A phenylalanine stands out from a short helix on this target, a small secreted protein from the fungal family Clavicipitaceae. Beside it lie a sheet and several loops, and our 89-residue minibinder lays its second helix across them.

Target sequence: MKATQTILAGLVAASSAMAAPARAIQSGDVVRTKAAFQAQFSPAPVPKWTVEEVQRACAPDDGSCTWHLLIDTHVAGKTDVNFVVDGPGASRNNGGPQDFGDFTITSGYDPAGFTTFSAVDNKDGLIAFPAYSDAEVANGNVAAARDYDVYYLSS

Starting binder: MKRSEGAKEFIRVLEELSDELIELLEELAEEPDDEAFIGLSREFQILFLLMIARYRRKGISREEFSEAQRVFNAFQKRLDEIYEERKKQ

The predicted pose of the binder on its target:
């Protein structure tokens, strides 16, 4: 392990879906792919969502993990999320959609050591992508509150 | 079918990102923590999560979602294999 875990935490903590490092843009194909990626996102004219009190607790056998998140839109108050990932190796699994108030939460795990959520506000058709490294939620640690850019879902 | 133009572009982006991520990861010497890899991997995850959200809101067809799912599953499998091999070093 080197200083690269600090880099991971910074990139995972980025509020924007489009925060890829410039070093990844080397060829015409990469540039075109990034442009097509960026075209998928339309920023919404709303406050960033603050996600706080983020914590993960896993069963000793890693048969389930529960994530706690508070999502504050700053216009509709806070939504309490208790999101469950089940199955063998739960700490490294994807979590299927689950509803909490107006929100639908889904998660994906990346073997580089981080979890990304989609948080969909079904009432207003908005989406954000909170993300947390394994280090940030290790040993019951509560991750720092973070603001996330909000986009139109665009169906 | 006709309203699937954006979804075809989306799936193409998924496939190209997947290929570029695997290529980059295979060029990395020891650690998957390289800034370029992590950034692209996060974008790939976000794109797939967006596809799931749009499918549930009926913004894409079942066939388009299945194609995206195949791309994602293939990527995950290759990624798991690479990380497992690296653990043995």
């Amino acid at each position: 392990m080197k200083a690269t875990q600090t880099i991971l935490a910074g990139l995972v903590a980025a509020s924007s879906a489009m925060a890829a490092p410039a070093r990844a843009i080397q060829s015409g194909d990469v540039v075109r792919t990034k442009a097509a990626f960026q075209a998928q996102f339309s920023p919404a004219p709303v406050p960033k969502w603050t996600v706080e009190e983020v914590q993960r607790a896993c069963a000793p056998d890693d048969g389930s993990c529960t994530w706690h998140l508070l999502i504050d839109t700053h216009v509709a108050g806070k939504t309490d999320v208790n999101f469950v990932v089940d199955g063998p190796g739960a700490s490294r699994n994807n979590g299927g959609p689950q509803d909490f108030g107006d929100f639908t939460i889904t998660s994906g795990y990346d073997p580089a050591g981080f979890t990304t959520f989609s948080a969909v506000d079904n009432k207003d058709g908005l989406i954000a992508f909170p993300a947390y490294s394994d280090a940030e939620v290790a040993n019951g640690n509560v991750a720092a509150a973070r603001d996330y850019d909000v986009y139109y879902l665009s169906s | 079918m006709k309203r699937s133009e954006g979804a075809k572009e989306f799936i193409r982006v998924l496939e190209e990102l997947s290929d570029e991520l695997i290529e980059l990861l295979e060029e990395l010497a020891e650690e998957p923590d390289d800034e370029a890899f992590i950034g692209l991997s996060r974008e790939f995850q976000i794109l797939f999560l967006l596809m799931i959200a749009r499918y549930r809101r009926k913004g894409i067809s079942r066939e388009e979602f299945s194609e995206a799912q195949r791309v994602f599953n293939a990527f995950q499998k290759r990624l798991d294999e690479i990380y497992e091999e690296r653990k043995k070093q």

That phenylalanine is the target's Phe37. Every structure and binding effect here is computed, not measured. Each design modifies the template, meaning the best binder so far.

## Design 1: L47E

With L47E, the binder is predicted to bind more strongly than the starting template. Leu47, in helix 2, rests against the target's Phe37 and Gln40. Glutamate keeps the ring contact and hydrogen-bonds to Gln40, which may suit this partly polar spot. The binder also shifts, trading earlier helix 1 contacts for Leu21 on the target's Phe37, and Leu28 and Glu31 on its Val30. This becomes the template.

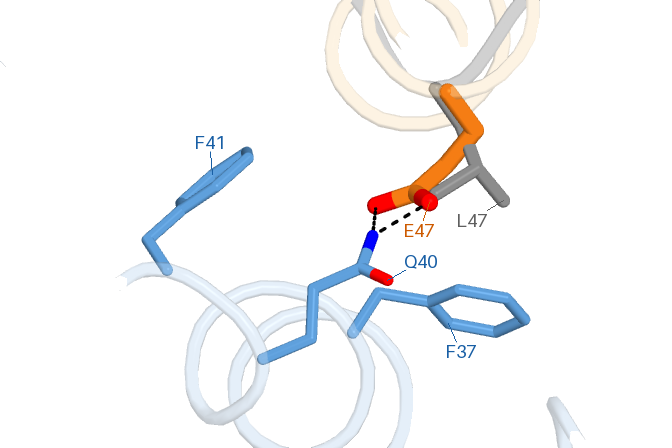
L47E, with the old side chain gray, the new one orange, and the target's Phe37, Gln40 and Phe41 blue. In every panel, a dashed line is a polar contact in that particular model; the text counts only contacts that most of the models share.

## Design 2: V13M

After V13M, the modelled interface is much less stable. Val13, in helix 1, only grazes the target's Ala3 and Thr4. Methionine yields no reliable pose, which such faint contacts don't explain.

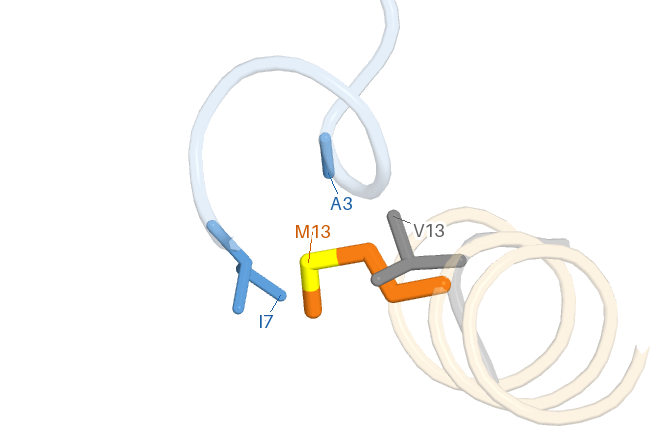
V13M laid onto the earlier pose, near the target's Ala3 and Ile7.

## Design 3: E47D

The E47D variant is expected to bind less tightly than the template. Aspartate still touches the target's Phe37, but swaps the Gln40 hydrogen bond for a salt bridge to Lys34. The binder moves and loses its Leu21, Leu28 and Glu31 contacts, suggesting that glutamate's extra reach matters.

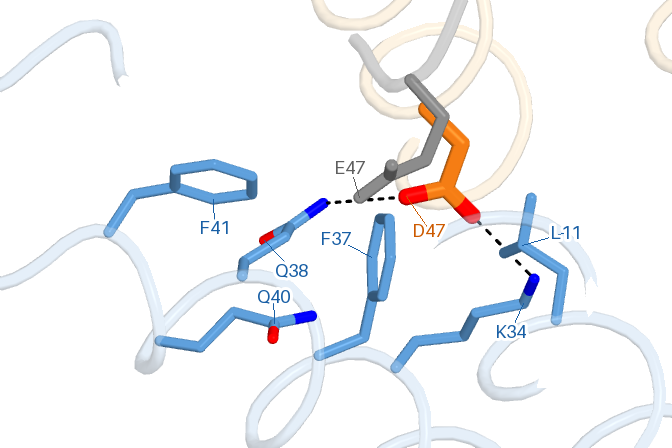
E47D beside the target's Lys34, Phe37 and Gln40.

## Design 4: E43N

When E43N is introduced, predicted binding weakens sharply. Glu43, in helix 2, touches the target's Phe37 and hydrogen-bonds to Gln38. The shorter, neutral asparagine keeps only Phe37 in a shifted pose, so the lost bond may have helped seat the helix.

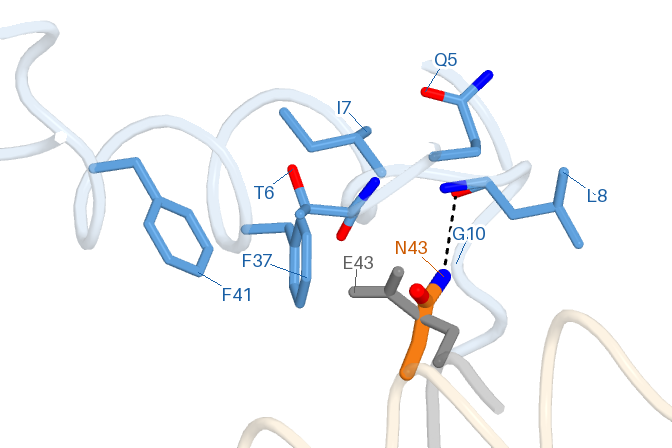
E43N near the target's Phe37 and Phe41.

## Design 5: A36K, L40F, L50K

Together, A36K, L40F and L50K leave computed affinity about where it was. In helix 2, Ala36 brushes the target's Val30, while Leu40 lies against its Val30, Thr33 and Lys34. Neither replacement holds a steady contact. The binder shifts, and Lys50 touches the target's Phe41 as well as leucine's partner, Phe129. Gains and losses may cancel, and the template stays.

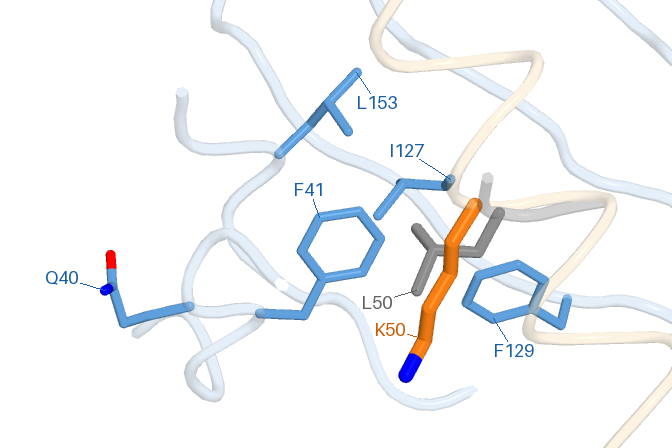
L50K among the target's Phe41, Ile127 and Phe129.

## Design 6: F44Y

With F44Y, the binder is predicted to bind far more weakly. Phe44, in helix 2, nestles against the target's Thr33 and Phe37. Tyrosine makes no lasting contact and the pose moves, perhaps because its hydroxyl fits poorly in this largely nonpolar spot.

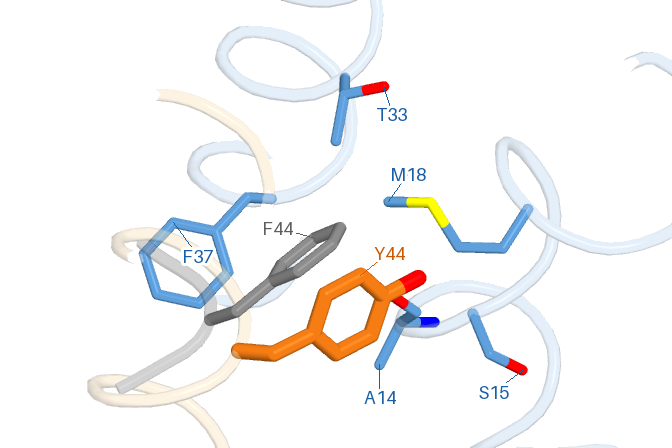
F44Y near the target's Thr33 and Phe37.

## Design 7: S41Y, A53V, L79E

The modelled interface after S41Y, A53V and L79E is far less stable, with no dependable pose. In the template, Ser41 hydrogen-bonds to the target's Asp110, Ala53 skims its Val120, Ile127 and Leu153, and Leu79 rests on its Pro111. Added bulk or misplaced charge could be responsible, but the effects can't be separated.

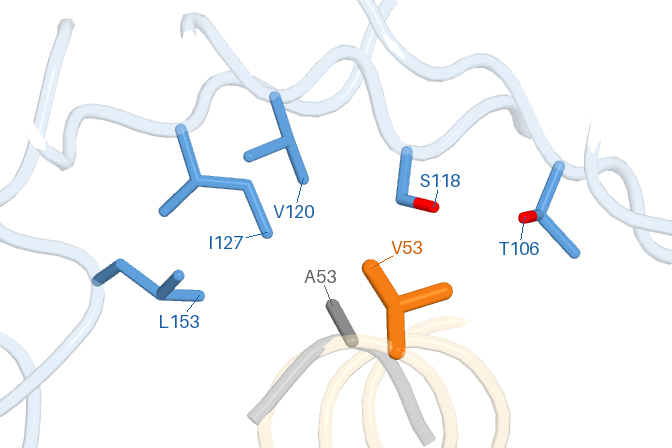
A53V laid onto the earlier pose, near the target's Val120, Ile127 and Leu153.

## Design 8: F72L

The F72L variant is expected to bind much less tightly. Phe72, in helix 3, lies on the target's Asn94 and Gly108. Glycine leaves backbone exposed, which a flat ring may cover better than leucine, and the variant finds no convincing pose.

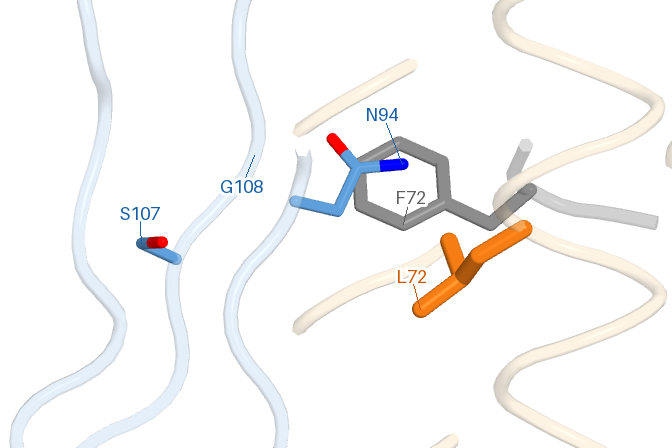
F72L beside the target's Asn94, Ser107 and Gly108.

## Design 9: L79I

Introducing L79I greatly weakens predicted binding. Leu79, in helix 3, meets the target's Pro111, while isoleucine gives no trustworthy pose. Both are equally large, so branching closer to the backbone may spoil the fit or the helix.

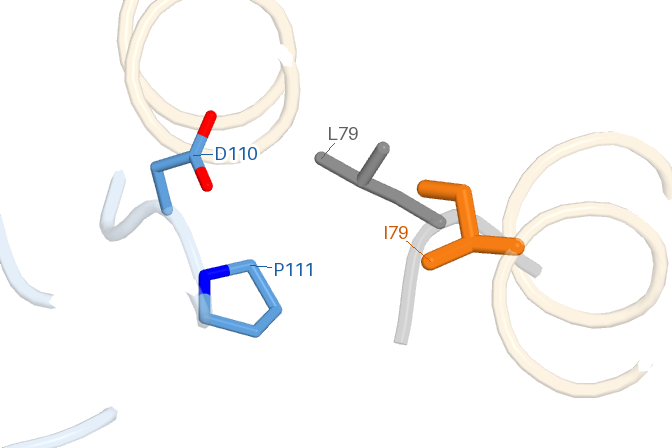
L79I laid onto the earlier pose, by the target's Asp110 and Pro111.

## Design 10: L49V, R56N, R57H

Combining L49V, R56N and R57H cuts computed affinity steeply, and the pose becomes uncertain. Along helix 2, Leu49 covers the target's Thr106, Ser107 and Thr116, Arg56 forms a salt bridge with its Asp99, and Arg57 hydrogen-bonds to its Asn122 backbone. All three replacements are shorter and may fall out of reach, though none can be singled out.

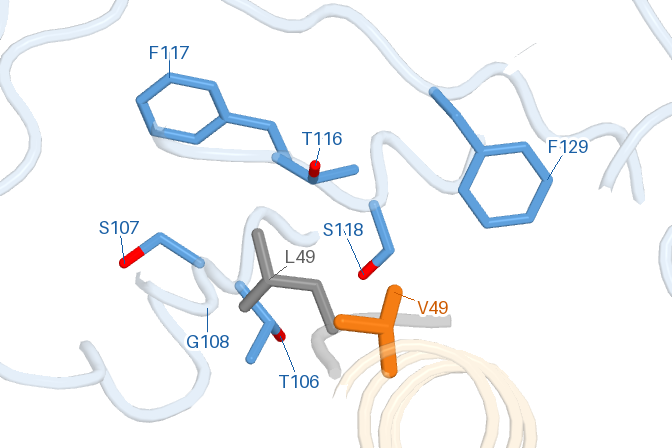
L49V over the target's Thr106, Ser107 and Thr116.

## Design 11: L50A

With L50A, the binder is predicted to bind far more weakly. Leu50 touches the target's Phe129. Alanine touches Phe41 too, but in a shifted pose that loses the binder's Leu21, Leu28 and Glu31 contacts. A methyl group may be too small to fill this hydrophobic patch.

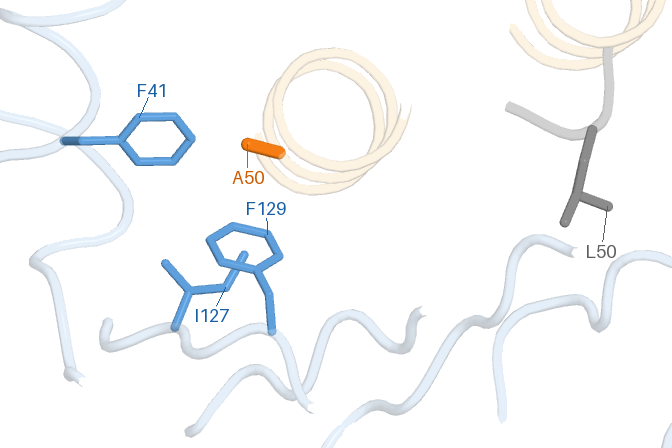
L50A, with the old binder laid onto the new pose, near the target's Phe41, Ile127 and Phe129.

## Design 12: L50K

After L50K alone, the modelled interface is much less stable. Leucine's contact with the target's Phe129 gives way to no reliable pose. Charge among nonpolar residues could be costly, yet the same lysine is tolerated alongside A36K and L40F, so its effect depends on context.

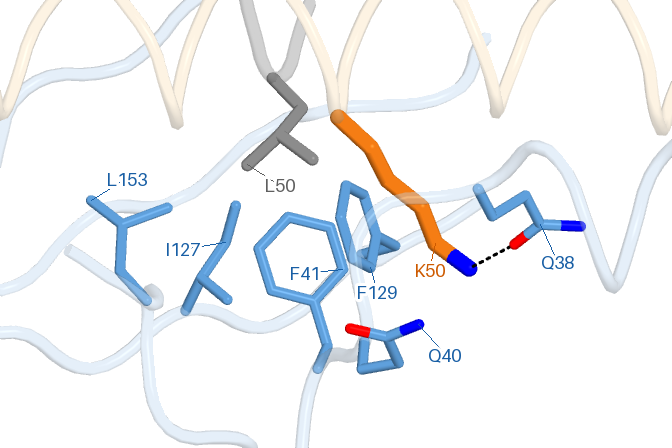
L50K near the target's Phe41, Phe129 and Leu153.

## Design 13: V13W, E47T, R54M

The variant carrying V13W, E47T and R54M is expected to bind much less tightly, and has no settled pose. It enlarges the peripheral Val13, shortens Glu47 beside the target's Phe37 and Gln40, and removes Arg54's hydrogen bond to the target's Leu153 backbone. Any of these could contribute.

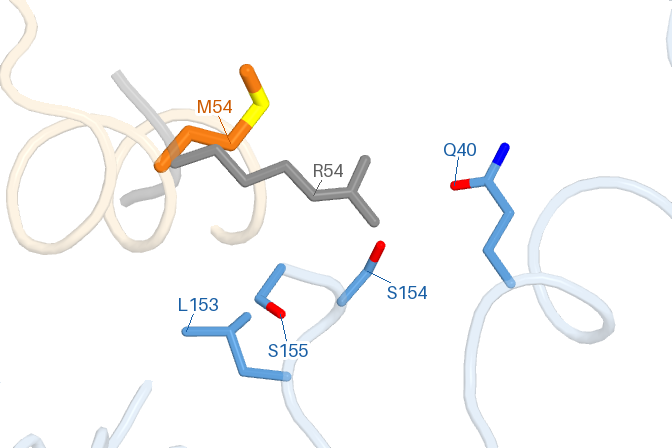
R54M beside the target's Leu153, Ser154 and Ser155.

## Design 14: E16N, R42M, I46G

When E16N, R42M and I46G go in, predicted binding falls sharply and no clear pose remains. In the template, Glu16 pairs with the target's Lys2, Arg42 lies on its Phe114, and Ile46 contacts its Phe41 and Phe129. Glycine removes packing and tends to loosen helices, making it a plausible but unproven cause.

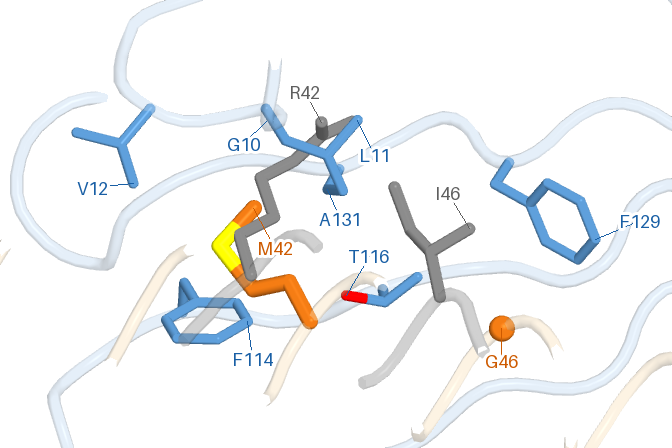
R42M and I46G near the target's Phe114, Thr116 and Phe129.

## Design 15: Y83R

Y83R lowers computed affinity by a wide margin. Tyr83, in helix 3, hydrogen-bonds to the target's Asp110 and covers Pro111 and Ala112. Arginine could in principle pair with that aspartate, but holds no steady contact as the binder shifts. The ring's shape probably matters.

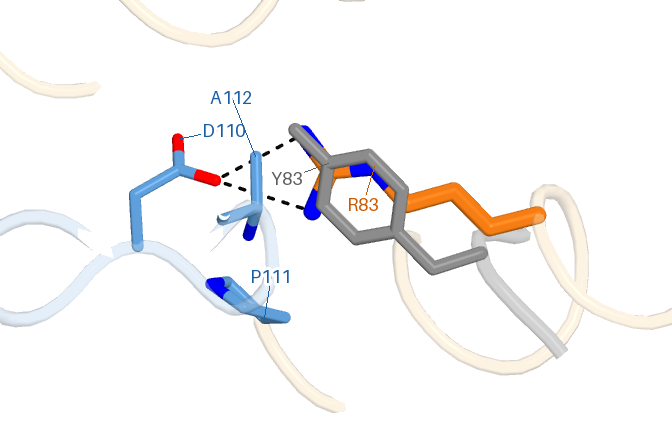
Y83R beside the target's Asp110, Pro111 and Ala112.

## Design 16: L50Y

With L50Y, the binder is predicted to bind more strongly. Where leucine touches only the target's Phe129, tyrosine also reaches Phe41, Ile127 and Leu153, and hydrogen-bonds to Ser154's backbone and side chain. The ring appears to fill the patch while its hydroxyl meets the polar rim. Although the binder's Arg54 loses a hydrogen bond, this becomes the template.

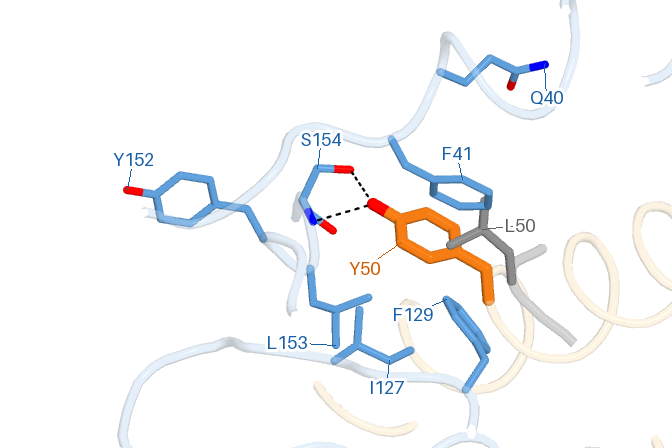
L50Y among the target's Phe41, Ile127, Phe129, Leu153 and Ser154.

## Design 17: E27M

The modelled interface after E27M is about as stable as before. Glu27, in helix 1, has no steady partner, whereas methionine touches the target's Leu8, Leu11 and Val12. These contacts near the target's N-terminus seem to add little, and the template keeps glutamate.

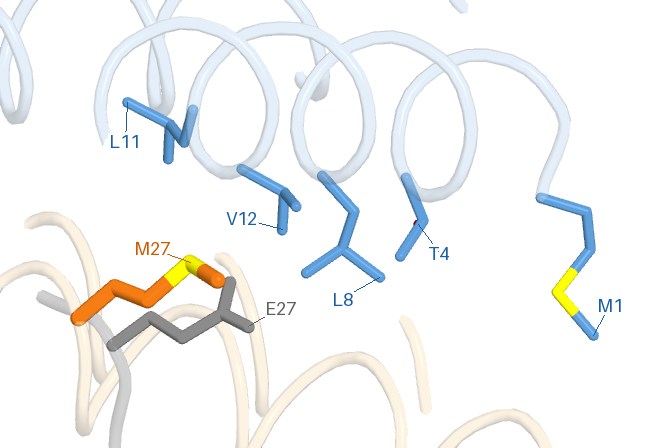
E27M near the target's Leu8, Leu11 and Val12.

## Design 18: R42E, Q69K, Q76T

The variant with R42E, Q69K and Q76T is expected to bind more tightly. Glu42 stays on the target's Phe114 but lacks arginine's hydrogen bond to the Phe129 backbone. In helix 3, Lys69 loses glutamine's bond to the target's Asn94 backbone. Thr76 gives up backbone bonds to the target's Arg92 and Tyr109, keeps one to Asn94, and adds packing on Pro111. The binder's Glu47 also gains the target's Phe41. Better packing may outweigh the lost bonds, but no substitution can take sole credit. All three are kept.

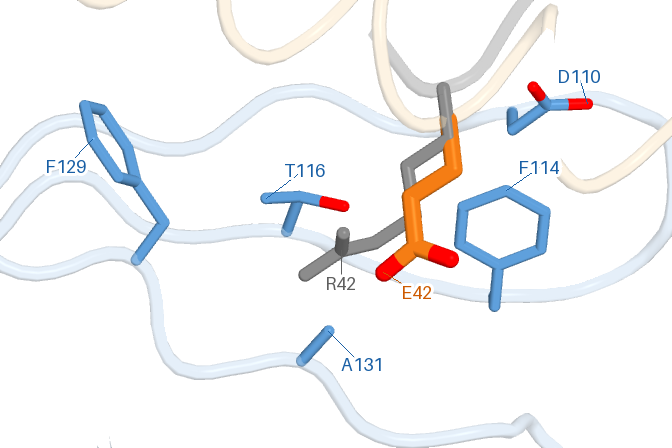
R42E near the target's Phe114, Thr116 and Phe129.

## What the target wants

The best design carries L47E, L50Y, R42E, Q69K and Q76T, and is predicted to bind far better than the start, with a confidently modelled interface.

Final binder: MKRSEGAKEFIRVLEELSDELIELLEELAEEPDDEAFIGLSEEFQIEFLYMIARYRRKGISREEFSEAKRVFNAFTKRLDEIYEERKKQ

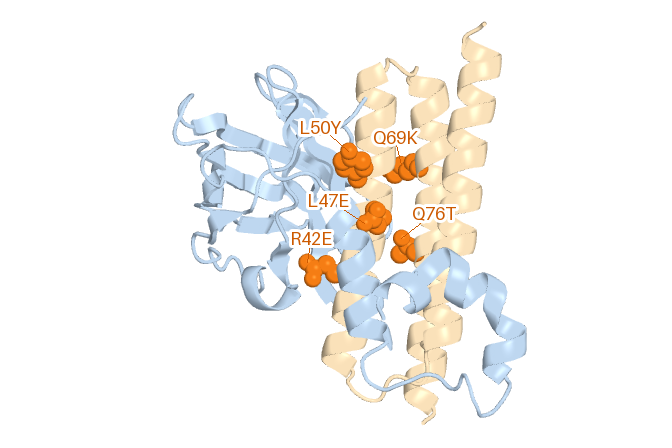
The final complex, with the target pale blue, the binder pale orange, and side chains that differ from the start as orange spheres.

The predictions favor surrounding the target's Phe37 with the binder's Leu21, Leu24 and Phe44, plus long glutamates at 43 and 47. The patch formed by the target's Phe41, Ile127, Phe129 and Leu153 prefers tyrosine at binder position 50, with a hydroxyl that reaches Ser154. Helix 3 does best with Phe72 over the target's Gly108, and Leu79 and Tyr83 on its Pro111. The binder's Ser41, Ile46, Leu49, Arg56 and Arg57 also line the interface, though they are changed only in groups.

The predictions disfavor shortening binder residues 43 or 47, adding a hydroxyl at 44, placing alanine or lysine alone at 50, and replacing the rings at 72 and 83. Even the modest V13M and L79I fare badly, while extra nonpolar contact with the target's N-terminus brings no clear predicted gain.